Client: The target is a YCII-related domain-containing protein: MILYSAYFKTVNKALDEEIRQAHLDYIYKLMDDGVIVAKGPFTDHSGGLIIYKASDFEEASGYVMQDPVCLHGSRTVEIKEWKSSLEV

The starting minibinder, of 94 residues, is: SQRARIEAGKDELAREMGPVSERGLARLRKLSDPAEIAALIKRLKPEVKAEAERRGAKLLERLQSQGLRVSREEVMRAVRRGIWQFEDDAARFQ

A model of the two together, with the target as the first chain:
């Protein structure tokens, strides 16, 4: 199925830590709503990957850009449409 | 409304998982050895998951017995949220 990957890279660690709980609360709400289907930090602590269900790239981008880490600029993000073998 | 009652149940599940998670986190705070921390996290994850799933099963049964139209899948998303909250908080110790 078509999914959307968001590759996050932390660029301001102090700010990212300050807003960490706000970020987590946001992604937990999206997971509860069935929008986020997978997530996790990279083991090198450089950032993380989150996988979204959305009808198109614009909807996926809306979910990503409303994340506190994007709103406050503690991370940069790259979003890709992804033909996945997953069925979620 | 039915939707409001379902959401209240899911919020209650999330609140009930707070003390469960905190008991595990309190144990992690007493350790300083990375190997002991990793071992305890590995043990705690399935325990928290089992508790979250047990509470989710009870919630689903309770809501359905009240005549509310709620799917197992919707309740299981709330269960997974509780598990993720613990895993994310525990990850700070690694």
């Amino acid at each position: 199925m078509i999914l959307y990957s968001a590759y996050f890279k932390t660029v301001n660690k102090a700010l990212d830590e300050e807003i960490r709980q706000a970020h987590l609360d946001y992604i937990y709400k999206l997971m509860d709503d069935g929008v986020i289907v997978a997530k996790g930090p990279f083991t090198d602590h450089s950032g993380g990957l989150i996988i979204y269900k959305a009808s198109d790239f614009e909807e996926a981008s809306g979910y990503v850009m409303q994340d506190p880490v994007c709103l406050h600029g503690s991370r940069t993000v790259e979003i890709k449409e992804w033909k996945s073998s997953l069925e979620v | 409304s039915q939707r409001a009652r379902i959401e209240a149940g899911k919020d209650e599940l999330a609140r009930e998982m707070g003390p469960v998670s905190e008991r595990g986190l309190a144990r992690l705070r007493k350790l300083s050895d990375p190997a002991e921390i990793a071992a305890l996290i590995k043990r705690l994850k399935p325990e928290v998951k089992a508790e979250a799933e047990r509470r989710g099963a009870k919630l689903l049964e309770r809501l359905q017995s009240q005549g509310l139209r709620v799917s197992r899948e919707e309740v299981m998303r709330a269960v997974r949220r509780g598990i993720w909250q613990f895993e994310d908080d525990a990850a700070r110790f690694q």

Where do they meet?

Consultant: Every structure and binding outcome here comes from computation, with nothing measured. The binder lays its third helix against a largely helical part of the target. In the middle, target L24, Y28 and M31 offer a mostly nonpolar surface, with K39 alongside. Target D32 lies toward one end, and target E17 and R20 toward the other. Binder E7 and K10, on the first helix, also sit near target D32. Each candidate carries substitutions in the parent, meaning the best binder so far.

Client: Binder R81, in the third helix, rests against target Y28 and M31. Would you expect R81P to destabilise the complex?

Consultant: Yes, the complex is likely much less stable. The candidate has no reliable bound arrangement. Proline removes the long side chain and lacks the backbone NH needed for helical hydrogen bonding, so it may also distort the binding helix.

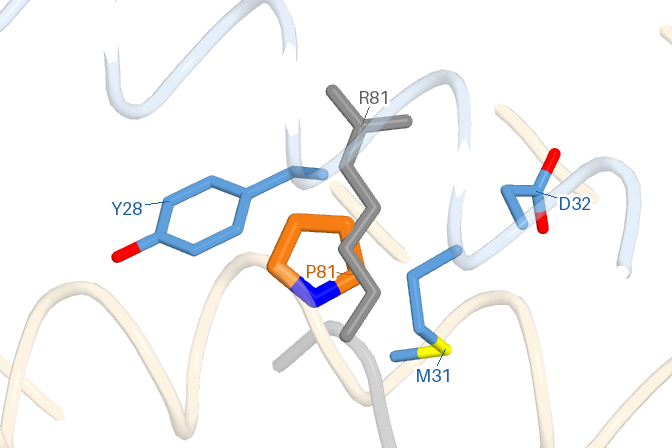
R81P overlaid on the parent's pose near target Y28, M31 and D32, with the old side chain gray, the new one orange and target residues blue. Only one of the repeated predictions is pictured each time, with dashes for its possible hydrogen bonds; only those that persist from model to model count as bonds in the text.

Client: Binder D88 forms a salt bridge with target K39, hydrogen-bonds to Y28, has a backbone hydrogen bond with R20 and touches L24. Binder R92 pairs with target E17 and lies against R20. Predict the consequence of D88L+R92E for target engagement.

Consultant: Engagement is predicted to be far weaker, with no dependable placement. Leucine cannot replace the aspartate's polar side-chain bonds, and glutamate may repel target E17. Either change could be responsible.

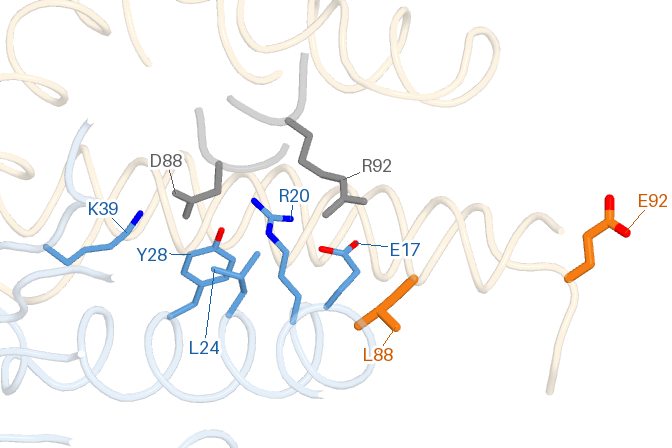
D88L+R92E on the parent's pose, with target E17, R20, L24, Y28 and K39.

Client: On the same helix, binder A78 grazes target D32, and binder Q85 leans on target Y28. Could you help me understand how A78K+Q85I affects recognition?

Consultant: Predicted recognition suffers badly, and the binder's position becomes uncertain. Isoleucine is branched close to the backbone and may fit poorly beside target Y28, but its effect cannot be separated from the lysine's.

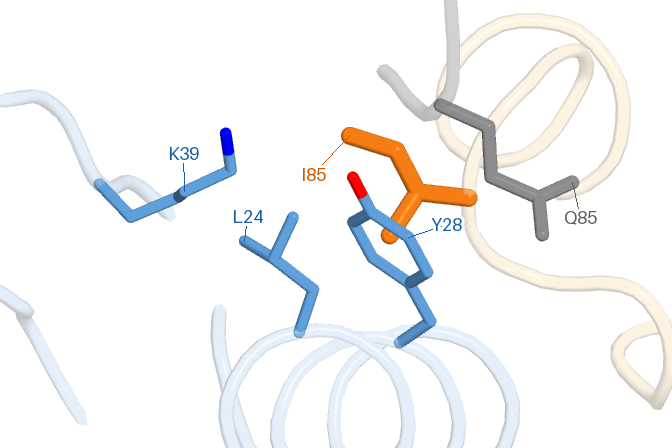
Q85I on the parent's pose, with target L24, Y28 and K39.

Client: Q85I+R92K changes the binder's glutamine at target Y28 and its arginine at target E17 and R20. Is this a worse binder than the parent?

Consultant: Yes, it is predicted to bind far worse, without a settled pose. Lysine keeps the charge but loses arginine's broad hydrogen-bonding tip. Both candidates containing Q85I fare poorly, which casts suspicion on it, though neither isolates it.

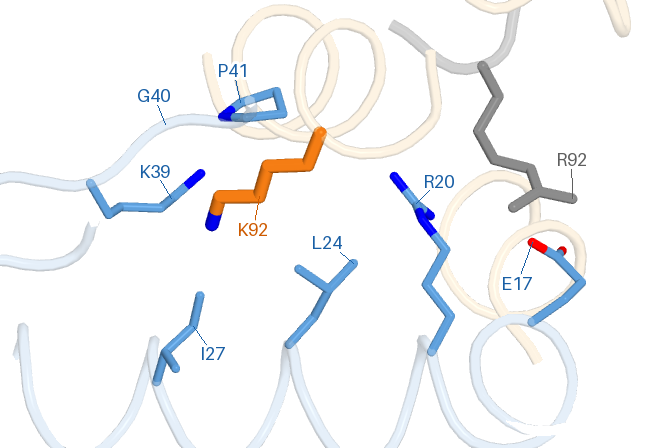
R92K on the parent's pose, with target residues including E17, R20 and L24.

Client: Is R81L, replacing the binder arginine against target Y28 and M31, a gain-of-affinity substitution?

Consultant: No, it sharply reduces predicted affinity, and no trustworthy contacts emerge. Leucine suits helices, so helix breaking is unlikely to explain every loss here. Arginine's reach or charge probably matters, even beside largely nonpolar neighbours.

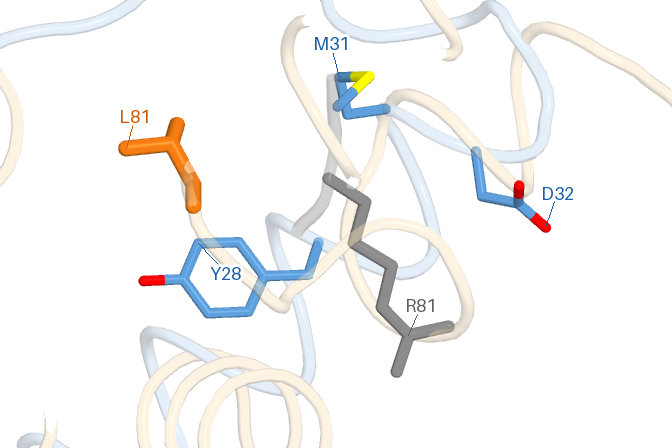
R81L on the parent's pose, with target Y28, M31 and D32.

Client: Binder R80 touches target M31, and binder R92 pairs with target E17. Would you expect R80E+R92E to destabilise the complex?

Consultant: Yes, severe destabilisation is expected, leaving no clear binding mode. Reversing both charges makes the helix much more negative, which may suit a site bearing target E17 and D32 poorly. Each substitution's share is unknown.

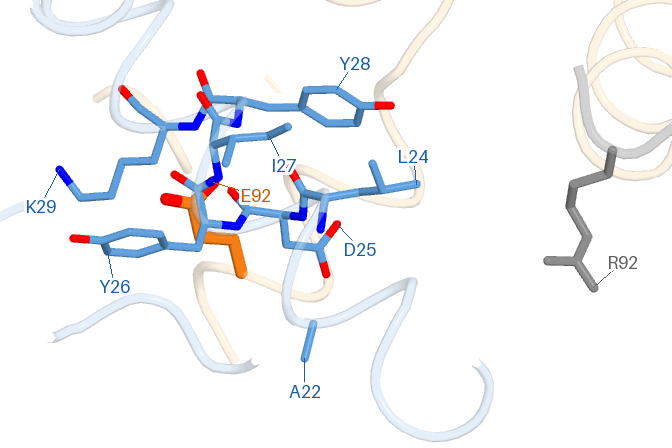
R92E on the parent's pose, with target residues including L24, D25 and Y28.

Client: Binder W84 nestles against target M31, I36, A38 and K39. What does W84F do to engagement?

Consultant: The predictions point to much weaker engagement and cannot place the binder securely. Phenylalanine is aromatic but smaller, so it may cover too little of this patch.

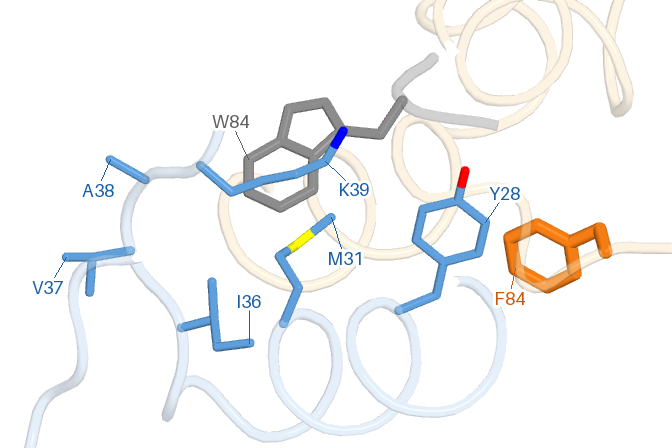
W84F on the parent's pose, with target residues including Y28, M31, I36, A38 and K39.

Client: I wonder how W84E, replacing that same tryptophan beside target M31, affects recognition.

Consultant: Modelled recognition suffers greatly, with no convincing bound arrangement. Glutamate brings a charge to a largely nonpolar patch. Taken with W84F, this suggests that the position needs tryptophan's broad ring surface.

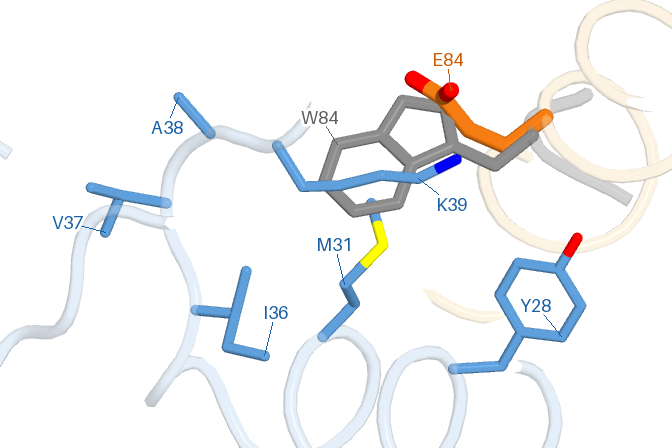
W84E, with target residues including Y28, M31, I36, A38 and K39.

Client: Binder R77 hydrogen-bonds to the backbone of target D32 and touches D32 and G34, while binder R92 meets target E17 and R20. Is the binder worse than the parent after R77N+R92F?

Consultant: Yes, it is expected to bind far worse, and its placement is unresolved. Asparagine has less reach, and phenylalanine cannot form a salt bridge, so the grip may loosen at either end of the site.

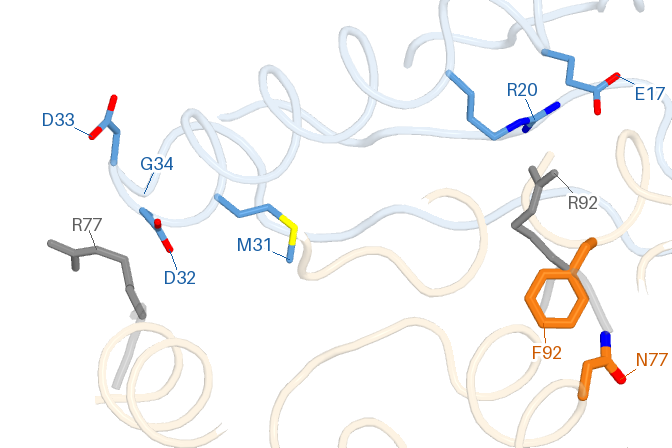
R77N+R92F, with target residues including E17, R20, D32 and G34.

Client: R77L alone replaces that binder arginine at target D32 and G34. Is it a gain-of-affinity substitution?

Consultant: Yes, predicted affinity improves greatly, and this candidate becomes the parent. Binder L77 rests against target D32 without the backbone hydrogen bond, and the pose shifts. Binder W84 leaves target I36 and A38 and gains contact with D32, while binder R80 leaves target M31. Binder Q85 gains a hydrogen bond to target Q21 and a backbone hydrogen bond with Y28. The benefit plausibly comes from this reseating of the helix more than from leucine's own contact.

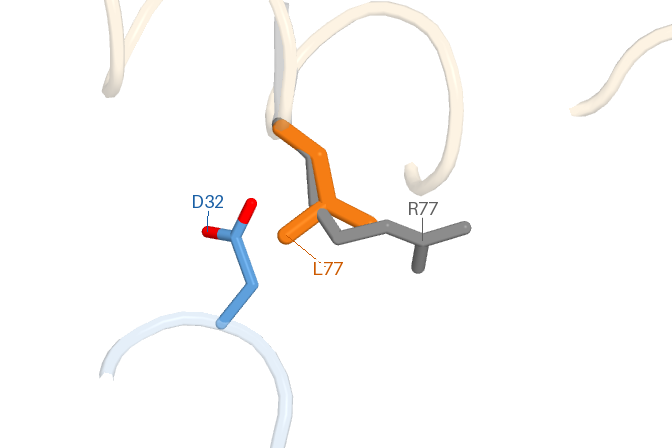
R77L beside target D32, with the earlier binder overlaid on the candidate's pose.

Client: In this parent, binder R81 lies against target Y28 and forms a salt bridge with target D32. Would you expect R81P to destabilise this complex?

Consultant: Yes, it is likely destabilised severely, with no well-defined pose. Proline cannot supply the salt bridge and probably disturbs the helix in this setting too.

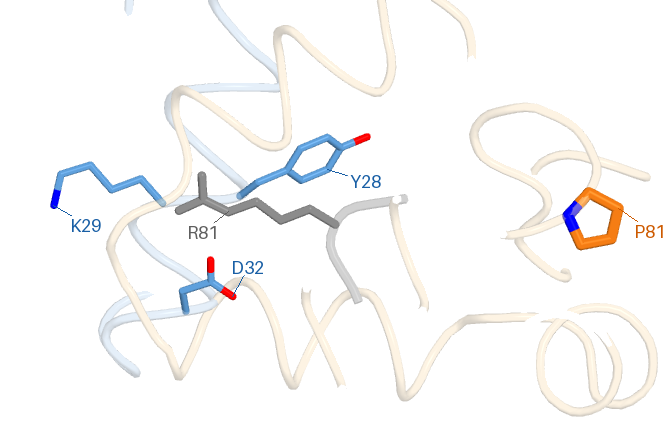
R81P on the parent's pose, with target Y28, K29 and D32.

Client: Binder L77 touches target D32, and binder R81 meets both target D32 and Y28. Predict the consequence of L77K+R81S for engagement.

Consultant: Far weaker engagement is predicted, and the new contacts are uncertain. Serine is probably too short to do the arginine's job, and a lysine one turn away apparently fails to compensate, though it could also do harm itself.

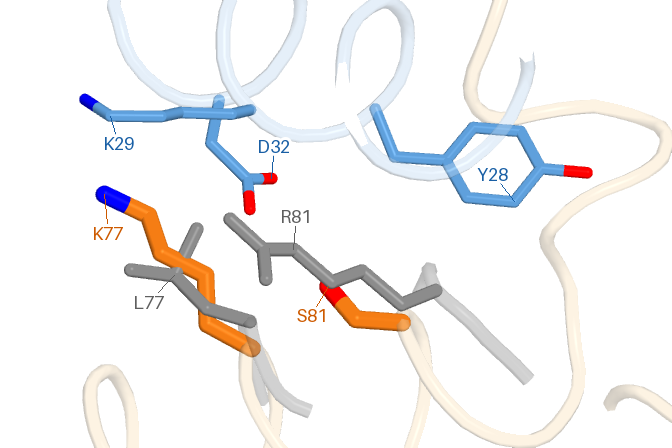
L77K+R81S on the parent's pose, with target Y28, K29 and D32.

Client: Binder R43, in the second helix, has no lasting contact with the target, while binder L77 touches target D32. Could you explain the effect of R43E+L77R on recognition?

Consultant: Predicted recognition improves, and both substitutions pass into the new parent. The restored binder R77 lies against target D32, without its original backbone hydrogen bond. Binder E43 makes no persistent target contact, so the contacts do not explain the gain. An altered charge balance within the binder might contribute, but this step does not separate the substitutions.

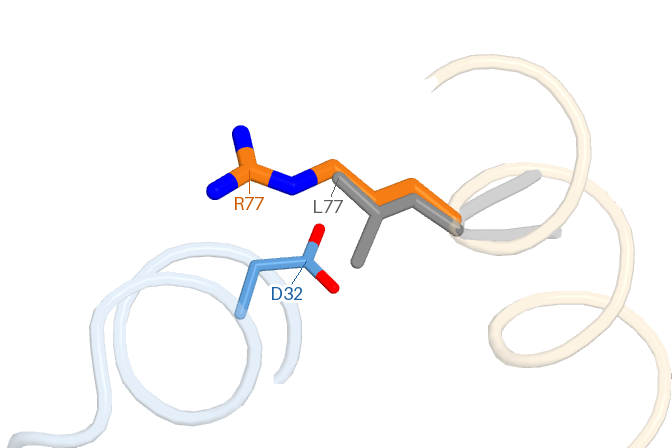
L77R beside target D32.

Client: Binder R92 still forms a salt bridge with target E17 and lies against the like-charged target R20. Is the binder worse than the parent after R92F alone?

Consultant: Yes, it is predicted to bind far worse. Binder F92 only brushes target E17, and both the salt bridge and the contact with target R20 are gone. Those interactions apparently outweigh any repulsion between the arginines.

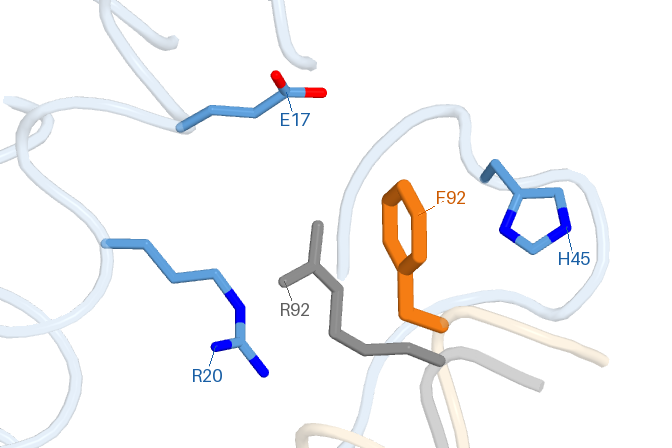
R92F, with target E17, R20 and H45.

Client: Binder D89, in the third helix, forms a salt bridge with target R20 in this parent. Does D89F gain affinity?

Consultant: No, computed affinity drops steeply, and the binder finds no reliable seat. A bulky neutral ring cannot replace the charge pairing, which may also help target R20 tolerate binder R92 nearby.

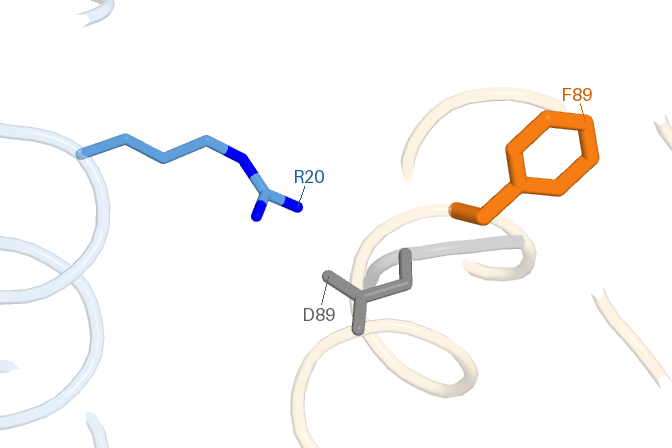
D89F on the parent's pose, beside target R20.

Client: Binder R81 pairs with target D32 and touches Y28. Binder D88 pairs with target K39, touches L24 and has hydrogen bonds with Y28 and, through backbone, R20. Would you expect R81E+D88W to destabilise the complex?

Consultant: Yes, a large loss of stability is expected, with no credible pose. Glutamate may repel target D32, while tryptophan removes the partner of target K39 and may crowd the site. Either could be enough.

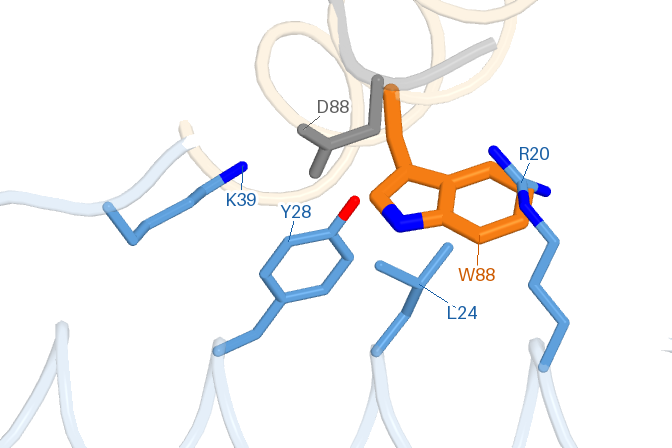
D88W on the parent's pose, with target R20, L24, Y28 and K39.

Client: Binder D89 and R92 pair with target R20 and E17, respectively. What follows for engagement from D89S+R92I?

Consultant: Engagement is predicted to weaken greatly, leaving the binding mode unclear. Neither replacement is charged, so neither salt bridge can survive. That reading fits the losses with D89F and R92F individually.

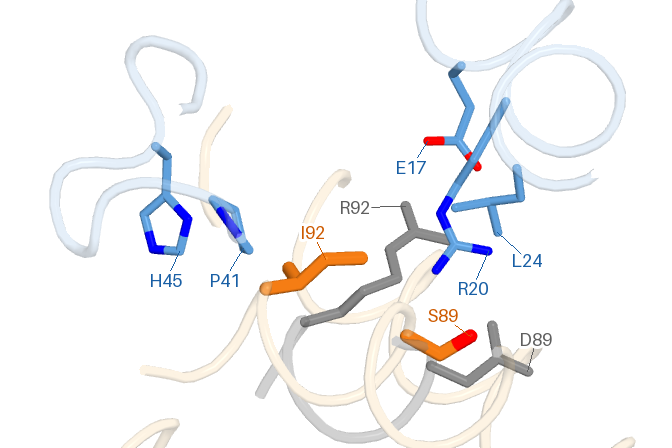
D89S+R92I on the parent's pose, with target residues including E17, R20 and H45.

Client: Binder R81 meets target Y28 and D32, while neighbouring binder G82 has no consistent target contact. I wonder how R81P+G82D affects recognition.

Consultant: Modelled recognition suffers heavily, and no dependable arrangement appears. R81P alone is very damaging in the earlier parents, so it probably suffices here. Little can be inferred about G82D.

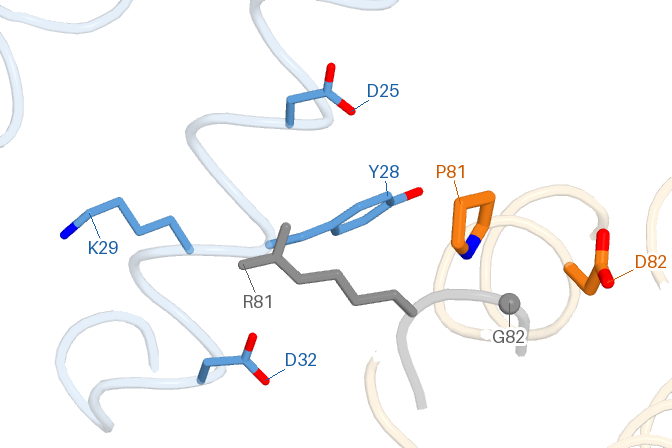
R81P+G82D on the parent's pose, with target D25, Y28, K29 and D32.

Client: Binder P46, in the second helix, makes no sustained contact with the target. Is the binder worse than the parent after P46A?

Consultant: No, it is predicted to bind about the same, and the parent is kept. Binder A46 likewise has no regular target partner. Alanine generally suits helices better than proline, but any such benefit seems not to reach the interface.

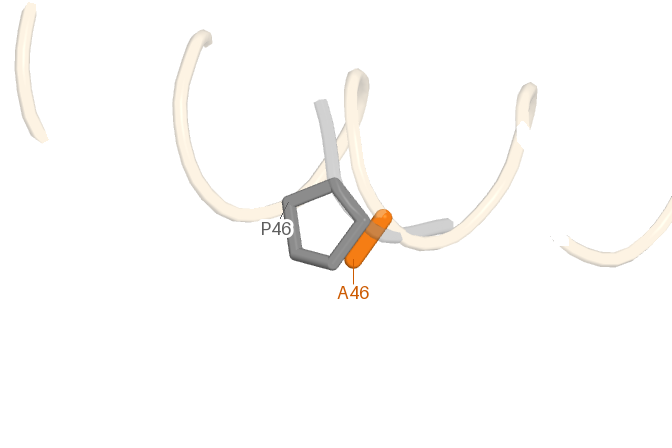
P46A, with no target residue close enough to be drawn.

Client: Which design is best overall?

Consultant: The predictions favour the candidate produced by R43E+L77R: SQRARIEAGKDELAREMGPVSERGLARLRKLSDPAEIAALIKELKPEVKAEAERRGAKLLERLQSQGLRVSREEVMRAVRRGIWQFEDDAARFQ

Its predicted binding is far better than the starting design's. Because binder position 77 returns to arginine, R43E is the only net difference, so that comparison credits it with the overall gain. With no steady target contact there, its effect is presumably indirect, and the mechanism remains unexplained.

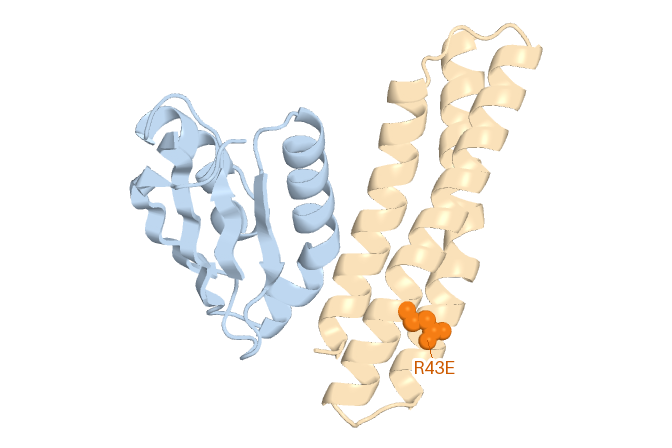
The whole final complex, with the target pale blue, the binder pale orange and the side chain changed by R43E as orange spheres.

Client: What does this target want from a binder?

Consultant: The predictions favour an unbroken helix with a large aromatic side chain in the middle and matched charges along it. In the final design, binder W84 covers target Y28, M31 and D32. Beside it, the polar binder Q85 rests on target Y28 and hydrogen-bonds to Q21.

Long positive side chains are favoured toward the ends, with binder R81 pairing with target D32 and binder R92 with target E17. Between them, short acidic side chains meet the target's positive charges: binder D88 pairs with target K39 and hydrogen-bonds to Y28, while binder D89 pairs with target R20. The case for binder Q85 and D88 is less direct, since they change only alongside other residues. Binder position 77 can hold leucine or arginine, and glutamate is favoured over arginine at binder position 43, outside the interface.

The predictions argue against proline in the binding helix, leucine at binder position 81, a smaller ring or an acid at binder position 84, and removing or reversing the charges that form those salt bridges.